User: What is the target, and where does the binder sit?

Target: MYEKIELAYDGSETSKQALTEALKIALLCGAQLRIAYVLDVVSPMSVGMDLTYMPAEVIDAYREDALAMLEAAGSEAKTAGVRCETRLLEVQDMSDGVAQCLEREASSYGAQLVVLGTHGRRGVKRALLGSVAEQFVRIAQCPVLLVRV

Starting minibinder: SRRRRLAELARRVQREILEEVRAGNLFFLTPEQKREVPPARFASSLPARLAAVARLFGFPPGEVVRALREEDPELAEEVEREFRARGVDPYEVQ

This is the structural model for those sequences.
């Protein structure tokens, strides 16, 4: 059975359902849960279109939102009786990506299962998987549980 | 007792997970599958997916088949065949 489970979380409805399923599995296995959110302020804002500096206030707002989402998710896990830690991750450079950040975190944590939603905040209705989920399943080094709404 | 309550919780969670698999909301992928699997492989047969999830999370096969039989006897029979094809008798007890 699993002892260390990681959840990729971004506050979307799909990731909220993924949290619900991760909590069920963690309770069943007696596992601890690590909830990870990846903040990507590099890719969409620095991709060559406008190289102007993004104001620190906007970046801080994104971080603040991410921390609030993680705190809410962590509180839900605590209420459910699951040992839980939260981690805010940030994409480091242009050669890095959300899926790669998640994989590094999962490997560092020693995750034996990674849970994530099939779509994130901007999931395309007609696609079977969002781009992050698709990339992650290709590089993951442990089993993956995909949750769809 | 505490042991009894934990057993009841486990059975409830097991049923909920099976229901999510039946609804097509839950997919379990191993590293081998992920390297070769396009999203369309999530369409493997429902009985096979239920049997696989039960094995991976240690759900008692007899309880899985019994729970399904209440709502979908034909699916329960198909899942029973999937267990037997994997060398598991869902009704074998000590």
């Amino acid at each position: 059975m699993y002892e260390k489970i990681e959840l990729a979380y971004d506050g979307s409805e799909t990731s909220k359902q993924a949290l619900t399923e991760a909590l069920k599995i963690a309770l069943l296995c007696g596992a601890q849960l690590r909830i990870a959110y990846v903040l990507d302020v590099v890719s969409p804002m620095s991709v060559g279109m406008d190289l102007t500096y993004m104001p620190a206030e906007v970046i801080d707002a994104y971080r603040e939102d991410a921390l609030a989402m993680l705190e809410a998710a962590g509180s839900e896990a605590k209420t459910a009786g699951v040992r839980c830690e939260t981690r805010l991750l940030e994409v480091q450079d242009m050669s890095d990506g959300v899926a790669q950040c998640l994989e590094r975190e999962a490997s560092s944590y020693g995750a034996q299962l990674v849970v994530l939603g099939t779509h994130g905040r901007r999931g395309v209705k007609r696609a079977l998987l969002g781009s992050v989920a698709e990339q992650f399943v290709r590089i993951a080094q442990c089993p993956v549980l995909l949750v769809r709404v | 007792s505490r042991r009894r309550r934990l057993a009841e919780l486990a059975r409830r969670v097991q049923r909920e997970i099976l229901e999510e698999v039946r609804a097509g909301n839950l997919f379990f992928l191993t590293p081998e599958q992920k390297r070769e699997v396009p999203p369309a492989r999530f369409a493997s047969s429902l009985p096979a997916r239920l049997a696989a999830v039960a094995r991976l999370f240690g759900f008692p096969p007899g309880e899985v088949v019994r729970a399904l039989r209440e709502e979908d006897p034909e699916l329960a029979e198909e899942v029973e065949r999937e267990f037997r094809a994997r060398g598991v008798d869902p009704y074998e007890v000590q």

Model: It is a nucleotide-binding universal stress protein of the UspA family, from Burkholderiaceae. The site combines a strand, V144 to V147, which pairs with a binder strand, and a helix bearing E21, K24, I25 and L28. Every structure here, and every gain, loss or tie, is computed rather than measured.

User: In the binder's first helix, E16 forms a salt bridge with target K24, and E20 lies near the like-charged target E21. Is the E16D, E20Q mutant worse at binding than the start?

Model: Yes, it is predicted to be worse, with no reliable placement. The shorter aspartate may reach K24 poorly, though either mutation could be responsible.

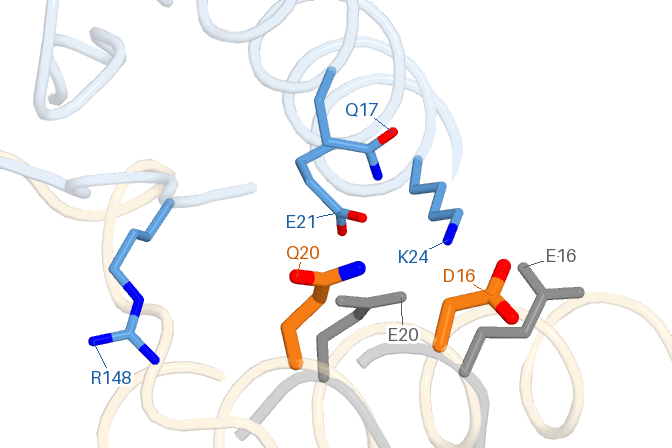
E16D and E20Q overlaid on the earlier pose near target E21 and K24, with old side chains gray, new ones orange and target residues blue. Only one of the repeated predictions is pictured each time, with dashes for its possible hydrogen bonds; the text follows the consensus of the predictions, so the two can differ.

User: Binder strand residue L26 touches target E21, L145 and V147, while second-helix K34 touches target A140. What's the likely effect of L26G with K34G?

Model: Likely a loss in binding. The pose becomes uncertain. Glycine removes side-chain packing and may loosen both strand and helix.

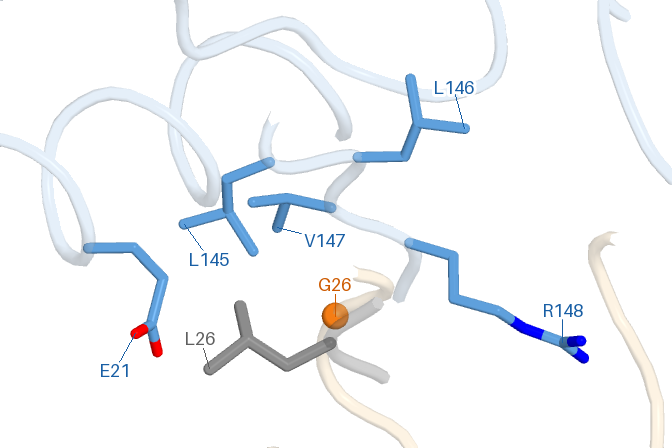
L26G beside target E21, L145 and V147.

User: Does K34Q, at that same A140 contact, render the binder less effective?

Model: No, it is predicted to be more effective, and becomes the best design so far. Q34 rests against target V137 and V144 and hydrogen-bonds to the backbone of A140 and V144. An amide both donates and accepts hydrogen bonds, which probably suits this exposed backbone.

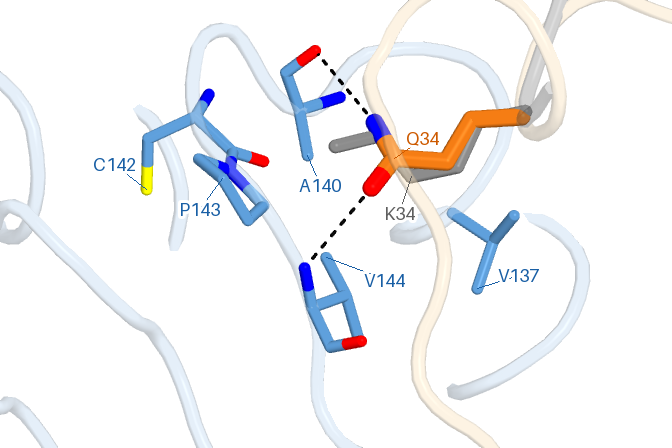
K34Q beside target V137, A140 and V144.

User: Binder loop residue N25 shares a backbone hydrogen bond with target R148, and strand residue F28 meets target L113 and P143. How's binding affected by N25V with F28W?

Model: Very negatively, in the prediction, and no dependable pose emerges. Tryptophan may crowd its niche, or valine may strain the loop.

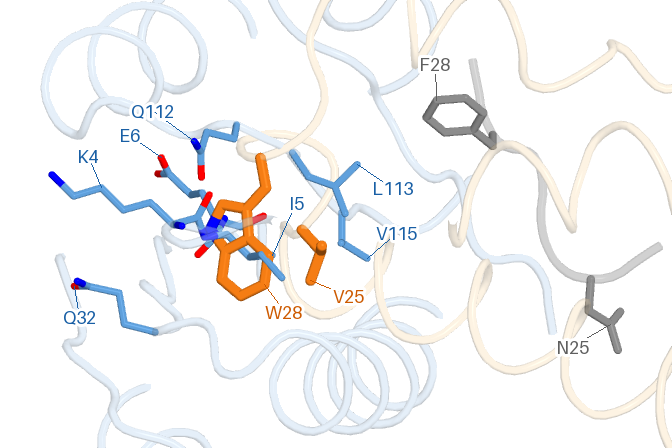
N25V and F28W overlaid on the earlier pose, with target Q112, L113 and V115.

User: Binder loop residue E36 has no steady target contact. Is binding lost with E36R?

Model: Yes, predicted binding declines and the placement is unclear. The contacts don't explain why.

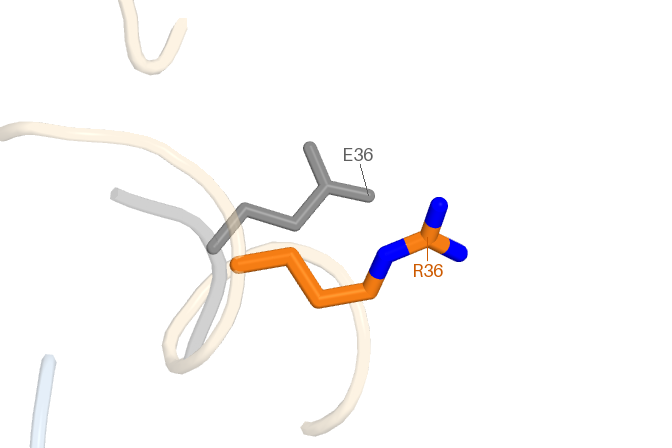
E36R, with no target residue close enough to draw.

User: Binder E16 pairs with target K24, and fourth-helix L56 touches target Y2. Is the E16S, L56I mutant worse than the best design so far?

Model: Yes, it is predicted to bind far worse, without a settled pose. Losing the salt bridge is a plausible cause, but this mutant cannot separate the two mutations.

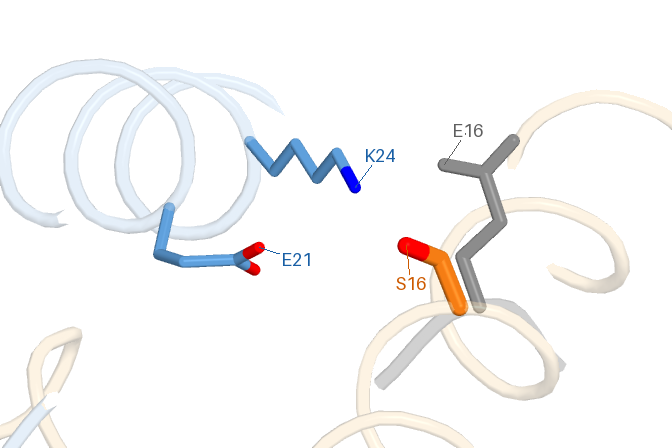
E16S overlaid on the earlier pose near target E21 and K24.

User: What's the likely effect of changing that K24 partner alone, with E16S?

Model: Likely a large loss, again with an uncertain pose. E16S is damaging by itself, presumably because short, neutral serine cannot replace the charge pair.

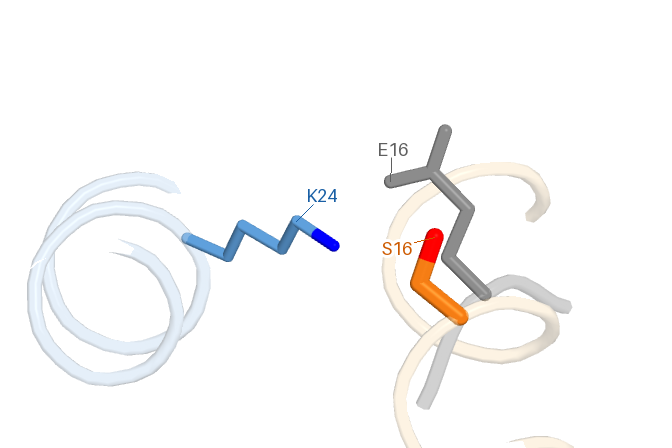
E16S overlaid on the earlier pose near target K24.

User: Binder loop residue V37 has no consistent target contact, while L56 meets target Y2. Does V37N with L56I render the binder less effective?

Model: No, it is predicted to be far more effective, and both mutations join K34Q. I56 still touches Y2 and N37 has no steady partner, but binder I17 gains packing against target I25, and binder N25 against target R148. The binder may seat better overall, though neither mutation can take sole credit.

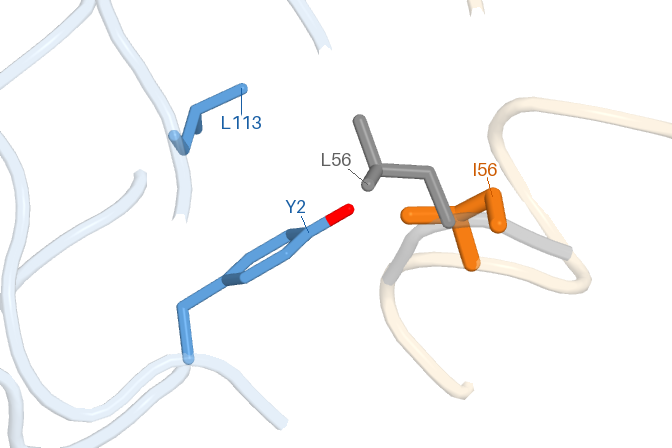
L56I beside target Y2 and L113.

User: Binder strand residue L29 lies against target V137 and L146 and pairs with the backbone of V144. How's binding affected by L29K?

Model: Negatively, by a large computed margin. No convincing pose remains, probably because burying a charge against this nonpolar patch is costly.

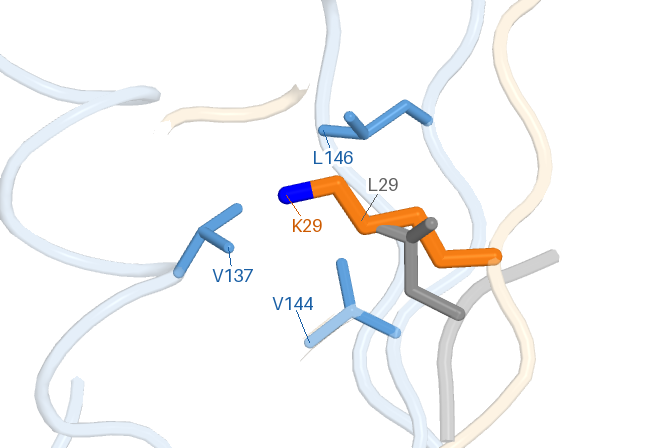
L29K overlaid on the earlier pose near target V137, V144 and L146.

User: The binder's first-helix I17 touches target K24 and I25, and strand residue F27 pairs with the backbone of target L146. Is binding lost with I17M and F27W?

Model: No, a large gain is predicted, and both carry forward. M17 touches I25, and W27 keeps the backbone bond. Elsewhere, binder L9 now meets target L27, while binder R41 contacts target V137 and forms a salt bridge with E134. The broader interface may explain the gain, which could stem from either mutation or both.

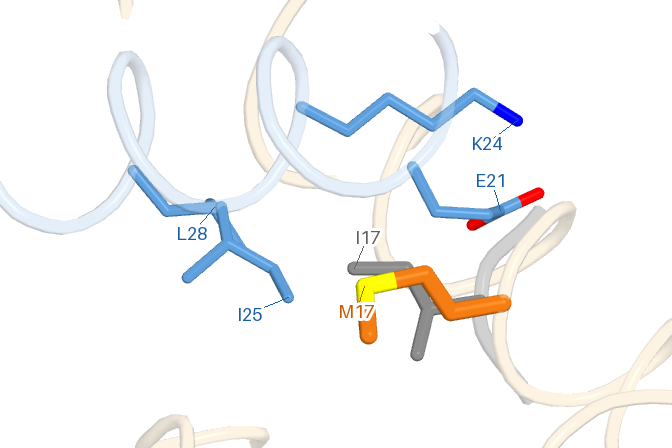
I17M beside target K24 and I25.

User: The binder's second-helix R35 hydrogen-bonds to the backbone of target A140, and loop residue F59 touches target L28. Is the R35L, F59Y mutant worse than the best design so far?

Model: Yes, its predicted binding is far worse. Neither new residue holds a steady contact. Binder Q14 picks up target L28, but binder L9, E16 and N25 lose packing. Leucine's side chain cannot hydrogen-bond, and tyrosine's hydroxyl may be unwelcome beside L28.

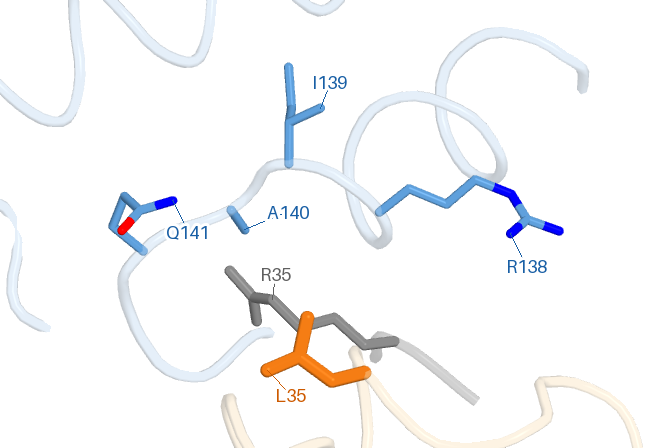
R35L beside target I139, A140 and Q141.

User: Binder R35 bonds to target A140, and fourth-helix F57 nestles among target Y2, I25 and L113. What's the likely effect of R35I with F57W?

Model: Likely a steep loss, with no trustworthy pose. Isoleucine gives up the hydrogen bond, and tryptophan may overfill the pocket.

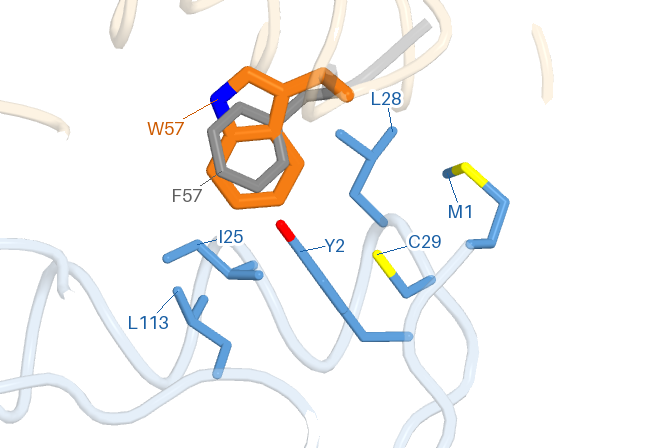
F57W among target Y2, I25 and L113.

User: Binder F28 covers target L113, P143 and L145, while third-helix P38 grazes target E134. Does F28M with P38N render the binder less effective?

Model: Yes, far less effective in the prediction, and its position is unresolved. The flat ring's packing, proline's rigidity or both may be missed.

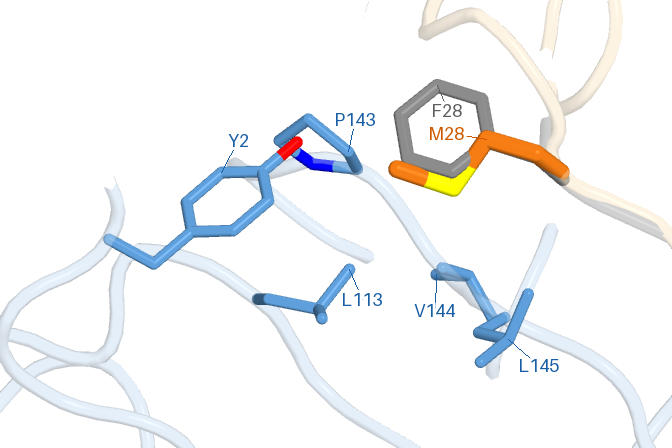
F28M beside target L113, P143 and L145.

User: Binder M17 touches target I25, and loop residue G24 just brushes target R148. How's binding affected by M17R with G24D?

Model: Very negatively, as modelled, with no clear pose. Arginine may bring charge onto a hydrophobic contact, and the loop may need glycine's flexibility.

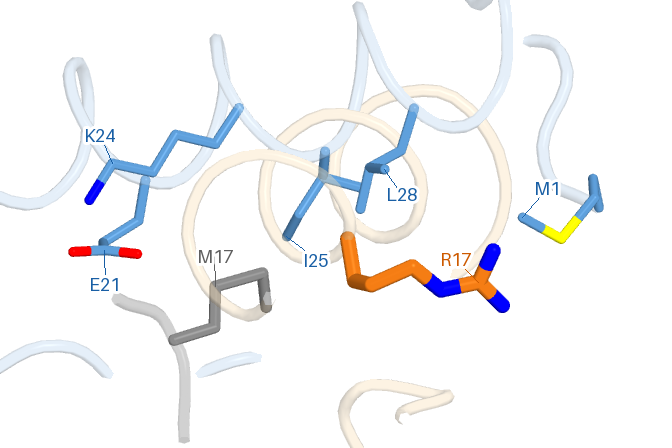
M17R overlaid on the earlier pose near target K24, I25 and L28.

User: Binder N25 leans on target R148 and bonds to its backbone. Is binding lost with N25D?

Model: Yes, predicted binding declines sharply. D25 keeps the backbone bond and adds a salt bridge with R148, and binder E20 gains one with target K24. However, binder R41 loses target E134 and V137. Perhaps the new charge pairs cannot repay that loss.

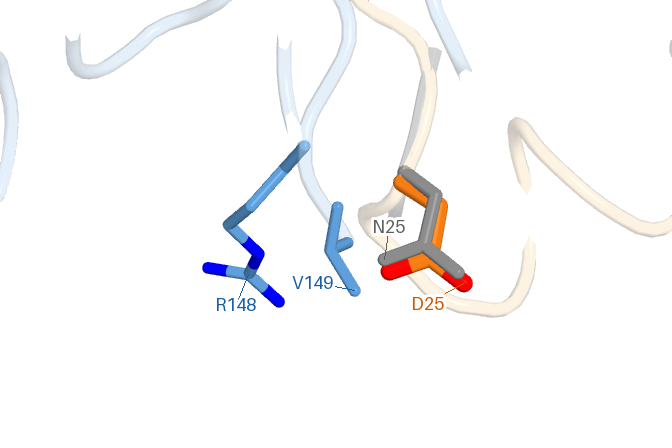
N25D beside target R148 and V149.

User: Binder E20 sits near target E21, and binder N25 against target R148. Is the E20K, N25Y mutant worse than the best design so far?

Model: Yes, it is expected to bind far worse, and cannot be placed reliably. Lysine should relieve the repulsion, so bulky tyrosine may be the problem, but neither mutation is tested alone.

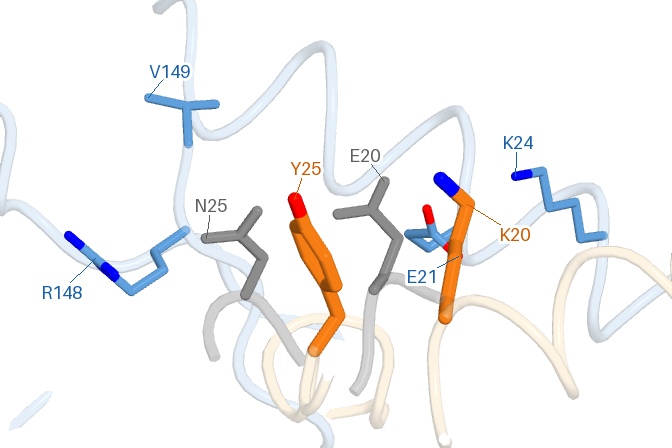
E20K and N25Y overlaid on the earlier pose near target E21, K24 and R148.

User: Binder F28 rests on target L113, P143 and L145. What's the likely effect of F28Y?

Model: Likely no real change, so F28 stays. Y28 retains those contacts and adds a hydrogen bond to target Y2, which may only offset the cost of taking its hydroxyl out of water.

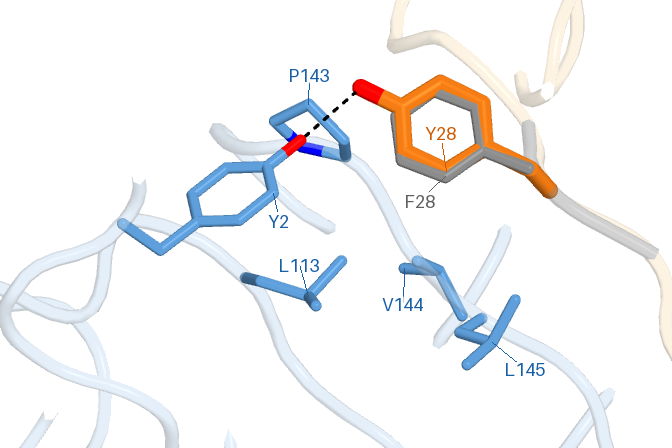
F28Y beside target Y2, L113, P143 and L145.

User: Which design is best overall?

Model: The one carrying I17M, F27W, K34Q, V37N and L56I. It is predicted to bind far better than the start, with a confidently modelled interface.

Final design: SRRRRLAELARRVQREMLEEVRAGNLWFLTPEQQRENPPARFASSLPARLAAVARIFGFPPGEVVRALREEDPELAEEVEREFRARGVDPYEVQ

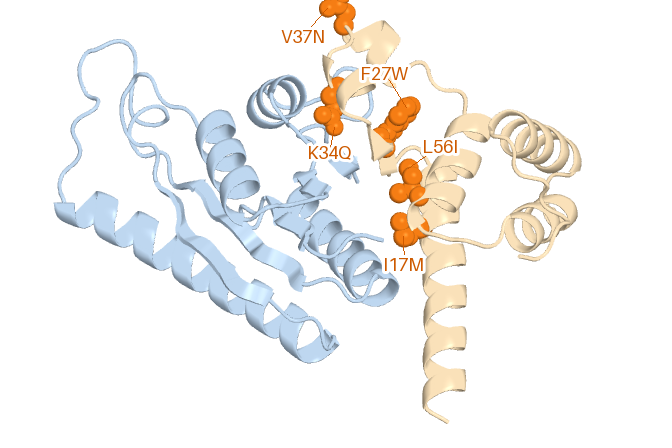
The final complex, with the target pale blue, the binder pale orange and side chains that differ from the start as orange spheres.

User: What does this target want from a binder?

Model: The predictions favor backbone pairing from binder positions 25, 27 and 29 to target R148, L146 and V144, supported by leucines at binder positions 26 and 29 and phenylalanine or tyrosine at 28. Against the target helix, they favor binder E16 for target K24, with nonpolar binder V13, M17, F57 and F59 around target I25 and L28. Near target A140, they favor side chains that hydrogen-bond to backbone, as binder Q34 and R35 do. The binder's M17 with W27, and N37 with I56, are supported only as pairs.

In the binder, the predictions argue against serine at 16, aspartate at 25, lysine at 29 and arginine at 36. Evidence against glycine at 26 and 34, or tryptophan at 28 or 57, is less direct, coming only from double mutants. An added salt bridge or hydrogen bond need not improve predicted binding, so each is best judged alongside what happens across the rest of the interface.